# Fitting a nanobody to the hydrophobic face of a PF04002 protein

The surface covered by this nanobody was a stretch of beta sheet on a bacterial protein of the PF04002 family. Leucine, valine, isoleucine and methionine side chains made much of it oily, with charged and polar residues in and around the patch.

Target sequence: MFMVLYLDNQHRLLESETLFAGSVNHVQVHSREVVKSALRFNAAAVVLAHNHPSGDPEPSQCDRNITGRLKEALELVDVKTLDHLVVGRDGIVSFAERGWL

Starting nanobody: EVQLVESGGGLVQPGGSLTLSCAASGFTSDLYLMAWYRQAPGKKRELVAGIIAGRPKIYMDSVKGRFTISRDNAKNSVYLQMNSLRAEDTAVYYCARRLIGRTSDDDDYASWGQGTLVTVSS

In silico complex, binder last:
Amino acid sequence: MFMVLYLDNQHRLLESETLFAGSVNHVQVHSREVVKSALRFNAAAVVLAHNHPSGDPEPSQCDRNITGRLKEALELVDVKTLDHLVVGRDGIVSFAERGWL
Amino acid sequence: EVQLVESGGGLVQPGGSLTLSCAASGFTSDLYLMAWYRQAPGKKRELVAGIIAGRPKIYMDSVKGRFTISRDNAKNSVYLQMNSLRAEDTAVYYCARRLIGRTSDDDDYASWGQGTLVTVSS
């Protein structure tokens, strides 16, 4: 499952979207669709979240690349990416805590 | 300081139901995730359910539509409704809280509860 939380300027939740439901090793996320939703909801910021089928919360290089692409696309329309959470069986990894955002 | 207190565990027969509660004491309007984890004897701790920023819910496949996480903001509490319980659901259940969007000032998990035992047995 991969989802986006759309937030206002005070970081209050406006809406959430599940972009992909189910367990797969490789997630393809289309930045165009996330940008469209962010604008439709008048979001000022987003939080990304997904889980790994393996249960290992360590982000993959693909996760890092997707996050970077989304961040860049959203910045062009003045939407900030606050965090990306990877939820695993025995832990949660935060991109923000790792300093990757 | 933030403390998490779980309750609602006990002995229940297969097919039965229980509701676990996690009461949080503390102050913050920050973004955070609340989660339930469980640890069965001889097994690794595993995520059961999470609720992000008070609304979006995450469930692991292991509880496939049998469990429901919910939040009561007025009571600062999170609940886990467990239905259709099976022997393999027997475990100590833990509540956890994690802040979102923080860079350097907190642990990966700000708070864990002490756990509540759920036993599913005839």

Every structure and binding outcome described here was predicted by computer, and none was measured. In each round, a script made one or two substitutions in the template, the best design up to that point. Residues are numbered sequentially along each chain, without an antibody numbering scheme.

## Round 1: L33->V

The nanobody's L33, in its first binding loop (CDR1), rested against target I92. Shortening it to valine improved predicted binding, and V33 entered the template.

Valine still reached I92. Nearby, binder L31 settled against target L7 and binder R98 against I92, while binder P56 left target L13. The smaller side chain may have let its neighbors sit closer.

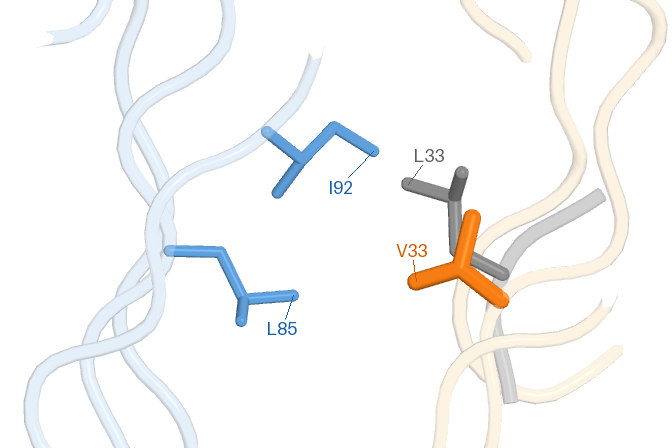
L33->V beside target L85 and I92, with the old side chain gray, the new one orange and target residues blue. Each close-up shows one of several predicted models, with close polar atoms joined by dashes; the text goes by what most predictions agree on, which may be fewer bonds.

## Round 2: A53->L and R102->G

A53 in CDR2, which grazed target L5 and L13, became leucine. R102 in CDR3, whose backbone hydrogen-bonded to that of target E97, became glycine. The pair was predicted to destabilize the complex and was dropped.

L53 lay against target L5 and G102 kept the backbone bond, but binder L31 lost target L7. Glycine may have loosened CDR3, though this round could not separate the substitutions.

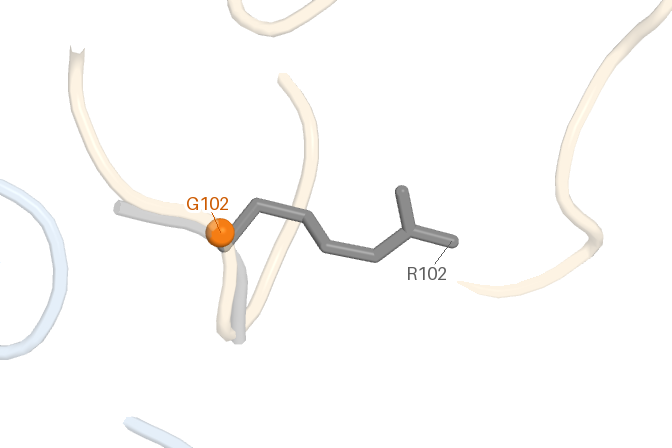
The R102->G substitution in the binder.

## Round 3: A53->S and I100->R

Serine replaced A53, at the fringe of target L5 and L13, and arginine replaced CDR3's I100, which nestled among target V47, D83 and L85. Predicted binding was sharply reduced, and neither was kept.

No reliable bound arrangement emerged. Pushing a long, charged side chain into a largely hydrophobic spot was a plausible cause, even with D83 nearby, but the serine may also have contributed.

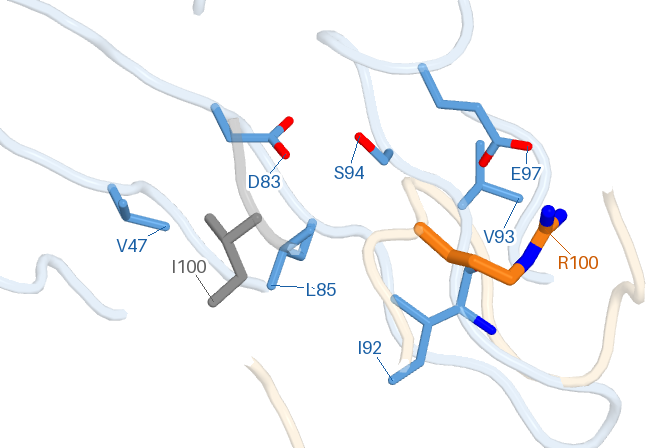
I100->R laid onto the template's pose, with target residues including V47, D83 and L85.

## Round 4: P56->I and I58->F

In CDR2, P56 touched target M3 and L5, and I58 touched target V87. They became isoleucine and phenylalanine, respectively. Together they were predicted to stabilize the complex, and both were carried forward.

I56 spanned target M3, L5 and L13, while F58 stayed on V87. The binder's framework residue L47 also gained packing against target R89 and I92. Larger hydrophobic side chains probably covered the sheet more fully, though the gain belonged to the pair.

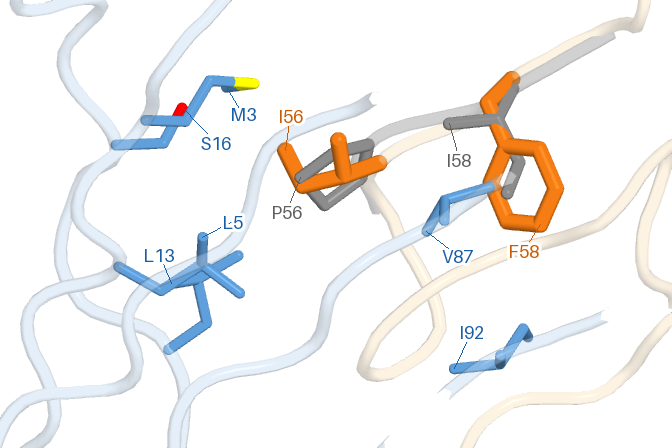
P56->I and I58->F, with target residues including M3, L5, L13 and V87.

## Round 5: R98->K

R98 in CDR3 lay against target I92, hydrogen-bonded to its backbone and formed a salt bridge with target E97. With lysine in its place, predicted binding was essentially unchanged, so arginine stayed.

K98 kept the packing and the salt bridge without the hydrogen bond. Another long, positive side chain apparently sufficed.

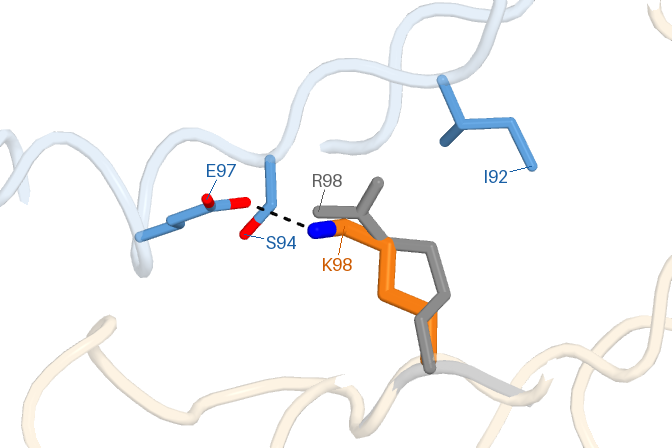
R98->K near target I92, S94 and E97.

## Round 6: A53->L

Binder A53, now only brushing target L5, was changed to leucine on its own. Predicted binding held about level, and the template kept alanine.

Leucine merely skimmed target L5 and L7, while binder L31 lost L7 and binder L47 lost target I92. This neutral result pointed toward R102->G as the liability in round 2, although the template had changed since.

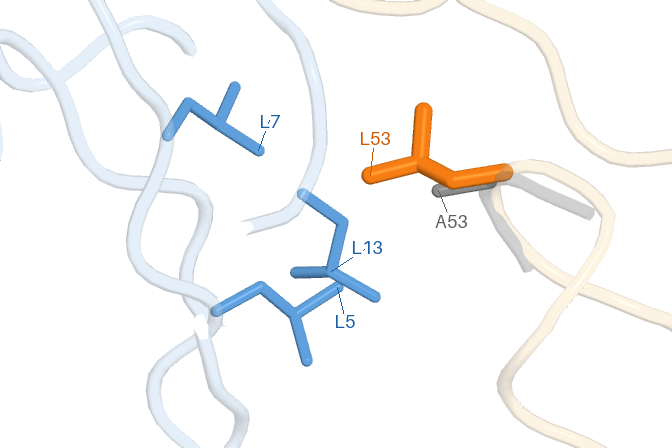
A53->L beside target L5, L7 and L13.

## Round 7: S29->Y

S29 in CDR1 had no consistent contact with the target. Replacing it with tyrosine improved predicted binding, and Y29 joined the template.

The ring only grazed target H11. The larger changes were around target E97, which gained packing from binder T103 and hydrogen bonds from binder S104, while losing its salt bridge to R98 and hydrogen bond to Y109. The benefit may have been indirect, since tyrosine's own contact hardly explained it.

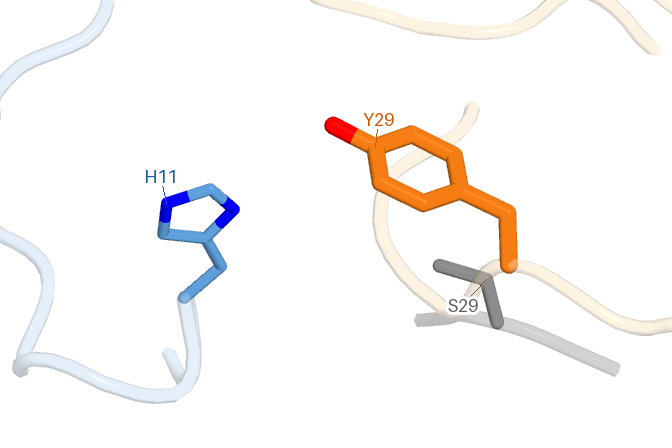
S29->Y next to target H11.

## Round 8: A53->L

In the template carrying Y29, A53 still made glancing contact with target L5 and was again swapped for leucine. This made no appreciable difference to predicted binding and was not adopted.

L53 brushed target L5, L7 and L13, binder L31 again lost L7, and CDR3 reshuffled its contacts with target E97. The added bulk seemed only to trade some contacts for others.

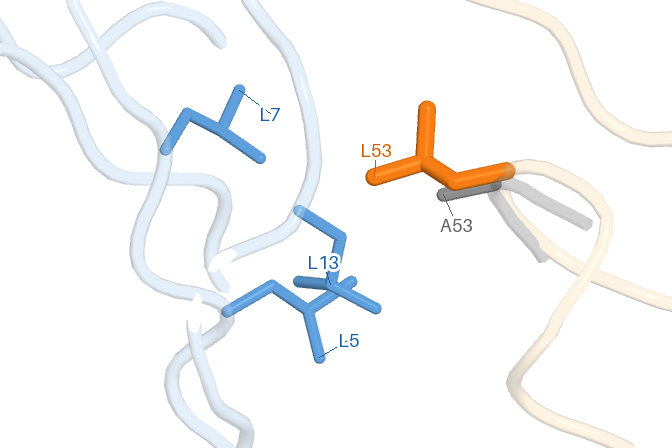
A53->L with target L5, L7 and L13.

## Round 9: R55->V

Valine replaced R55, a CDR2 residue that leaned on target L13. The complex was predicted to be about as stable as before, and R55 remained.

V55 leaned on the same leucine. That suggested arginine had been contributing through the hydrocarbon part of its side chain, with little need for its charge.

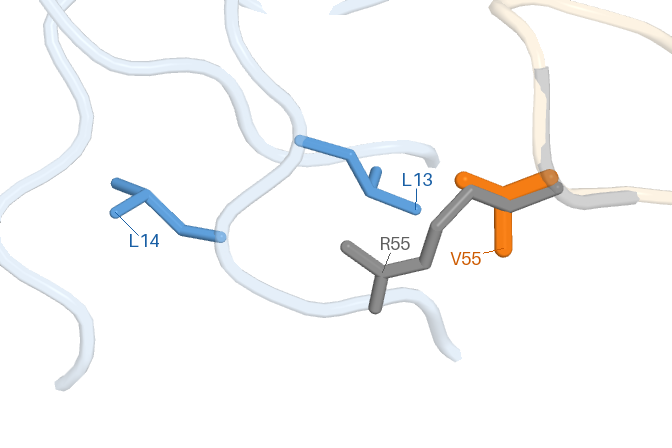
R55->V near target L13 and L14.

## Round 10: R102->Y

Binder R102, by now only lightly touching target S94, A96 and E97, became tyrosine. Predicted binding was reduced, and the template stood.

Y102 grazed A96 and E97. Binder T103 and S104 lost their hold on target E97, although R98 regained its salt bridge. Arginine may have mattered more for the loop's arrangement than for its own contacts.

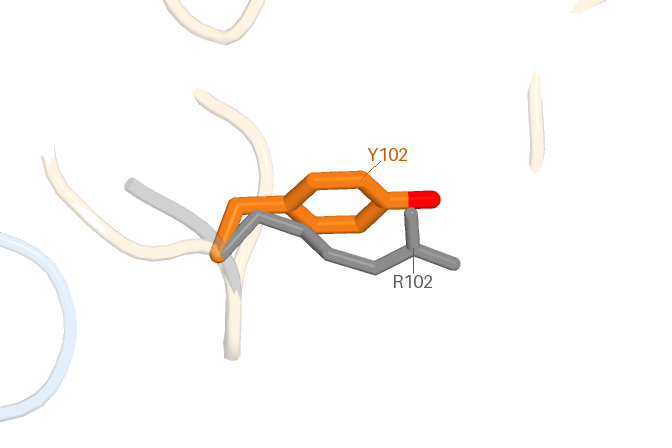
The R102->Y substitution in the binder.

## Round 11: S104->Y

S104 in CDR3 hydrogen-bonded to target E97 through both backbone and side chain. A tyrosine here was predicted to destabilize the complex, so serine was retained.

Y104 made only faint contact with target A96 and E97. The hydrogen bonds disappeared, as did the packing of binder T103 on E97 and binder L47 on target R89. Tyrosine also carries a hydroxyl, but probably held it too far from the backbone to stand in for serine.

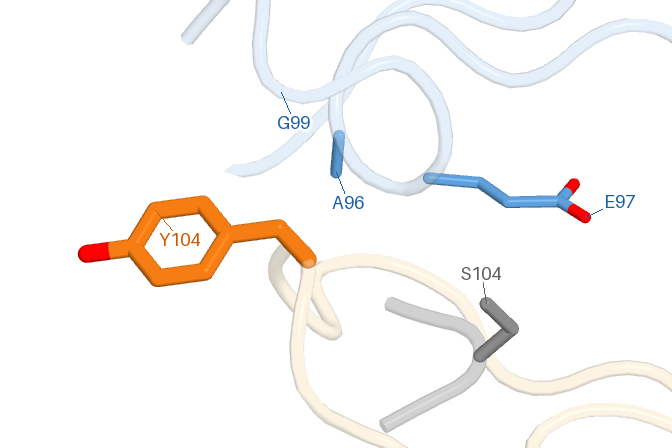
S104->Y near target A96, E97 and G99, with the old binder laid onto the new pose.

## Round 12: G101->L

G101 in CDR3, whose backbone hydrogen-bonded to target D83, was changed to leucine. A large reduction in predicted binding followed, and the variant was discarded.

The nanobody could not be placed with confidence, leaving no new contacts to inspect. Glycine fits tight spaces and allows unusual backbone angles, and either property may have been needed here.

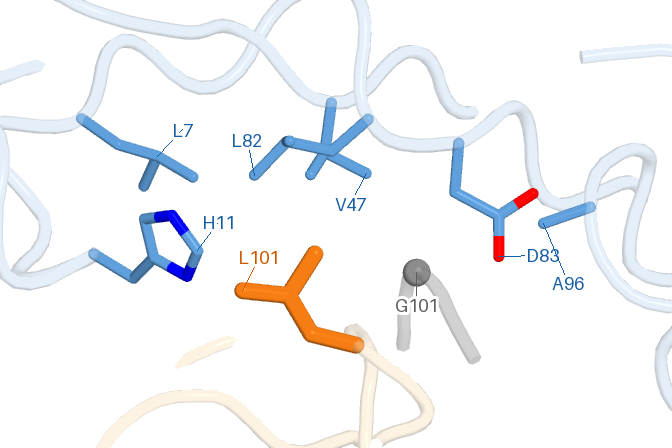
G101->L among target L7, H11, V47, L82, D83 and A96.

## Round 13: I100->H

Histidine took the place of binder I100, which sat against target V47, D83 and L85. It was predicted to destabilize the complex severely and was not kept.

Again there was no dependable pose. A flat, polar ring was probably a poor match for the branched hydrocarbons of V47 and L85.

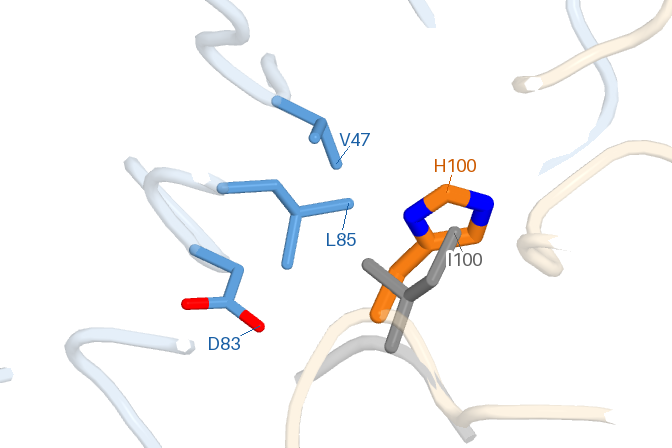
I100->H beside target V47, D83 and L85.

## Round 14: I100->L

The same I100, packed against target V47, D83 and L85, next became its isomer leucine. Predicted binding was greatly reduced, and isoleucine stayed.

L100 still met V47 and L85 but no longer D83. Binder R98 lost its packing and hydrogen bond with target I92, and new contacts elsewhere did not compensate. Since leucine is similarly hydrophobic, the site appeared to select for shape, favoring isoleucine's branch next to the backbone.

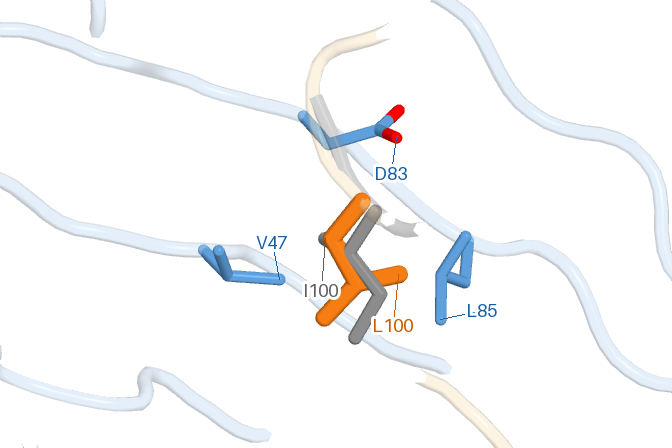
I100->L with target V47, D83 and L85.

## Round 15: I56->P

Binder I56, which covered target M3, L5 and L13, was returned to the original proline. The reversal was predicted to destabilize the complex markedly, so the template kept I56.

Proline reached M3 and L5 but not L13, and framework residues L47 and M60 lost their packing on target R89. Isoleucine's reach or freer backbone likely helped seat the nanobody. This supported a role for I56 in round 4 without settling what F58 had added.

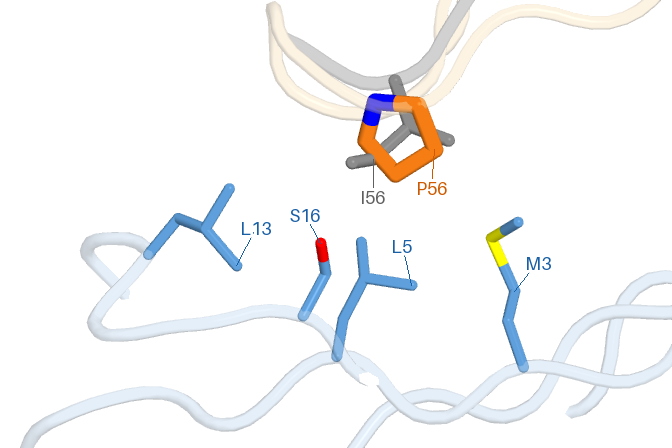
I56->P near target M3, L5, L13 and S16.

## Round 16: L31->Y

L31 in CDR1, lying against target L7 and H11, was replaced with tyrosine. This strongly reduced predicted binding, and the leucine was retained.

The prediction gave no trustworthy placement of the binder. Unlike position 29, this position was already in close contact with the target and may have had no room for a ring.

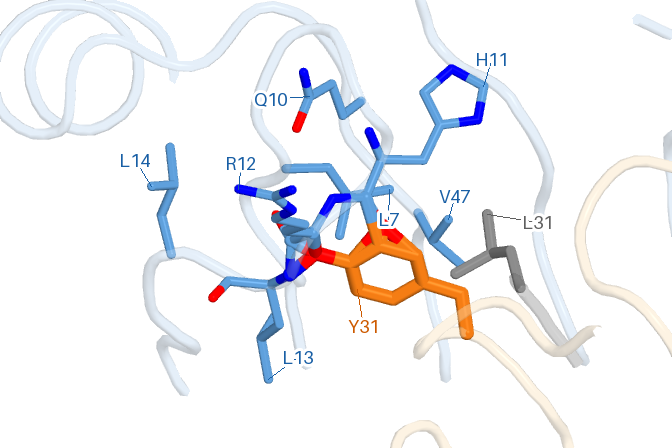
L31->Y with target residues including L7, H11 and L13.

## Round 17: R102->Y and D108->G

In CDR3, tyrosine replaced R102, which skimmed target S94, A96 and E97, and glycine replaced D108, which had no lasting target contact. Predicted binding was reduced, and both were set aside.

Y102 skimmed the same residues, and G108 stayed clear of the target. As in round 10, binder T103 and S104 let go of target E97 while R98 regained it. The tyrosine alone could therefore account for the result, with no evident rescue by glycine.

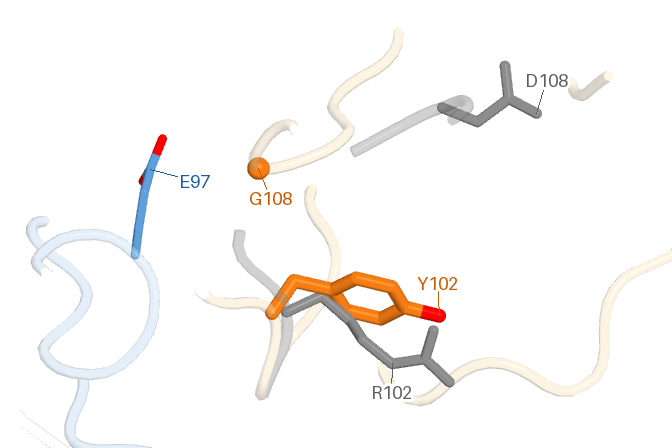
R102->Y and D108->G with target E97.

## Round 18: F58->Y

Binder F58 rested on target V87, and changing it to tyrosine added a hydroxyl to the ring. The substitution was predicted to destabilize the complex greatly and was not adopted.

The nanobody took a different pose, with Y58 against target H11 and R12. Burying a hydroxyl near V87 may have been costly enough to disfavor the earlier arrangement.

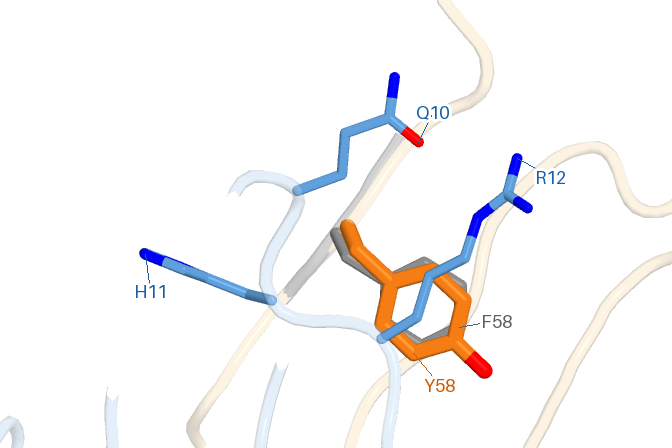
F58->Y near target Q10, H11 and R12, with the old binder laid onto the new pose.

## The resulting design: S29->Y, L33->V, P56->I and I58->F

The best design overall was the template established in round 7. Its predicted binding was greatly improved over the start, and its interface was modelled with confidence.

Final nanobody: EVQLVESGGGLVQPGGSLTLSCAASGFTYDLYVMAWYRQAPGKKRELVAGIIAGRIKFYMDSVKGRFTISRDNAKNSVYLQMNSLRAEDTAVYYCARRLIGRTSDDDDYASWGQGTLVTVSS

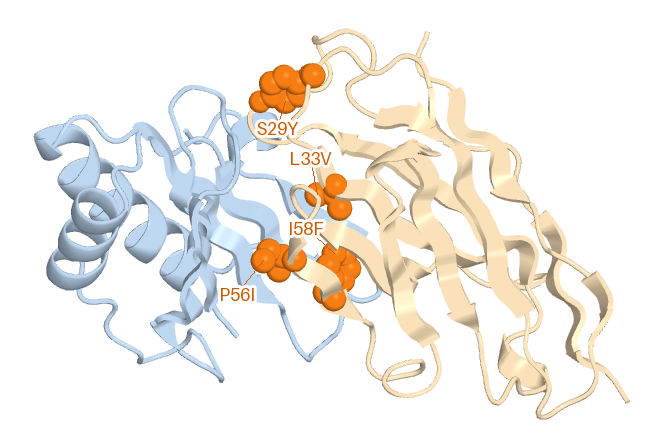
The whole final complex, with the target pale blue, the binder pale orange and side chains that differ from the start as orange spheres.

## What this target wants from a binder

The predictions favored closely fitted hydrophobic side chains across the sheet: isoleucine at binder position 100 against target V47, D83 and L85, isoleucine at 56 over target M3, L5 and L13, and leucine at 31 against target L7 and H11. A nonpolar residue at 58, here phenylalanine, suited target V87. In CDR1, valine was preferred to leucine at 33 and tyrosine to serine at 29, perhaps through indirect effects.

Around that core, the favored design used G101 to hydrogen-bond to target D83, and the small, polar S104, alongside T103 and Y109, to engage target E97. Framework residues E46, L47 and M60 gathered around target R89, though they were never varied. There was some latitude elsewhere in the binder, with leucine tolerated at 53, valine at 55 and lysine at 98.

The predictions argued against added bulk at binder positions 31, 101 and 104, proline at 56, a hydroxyl on the ring at 58, and tyrosine or possibly glycine at 102. They also disfavored every replacement tried for I100, where even an isomer sharply reduced predicted binding.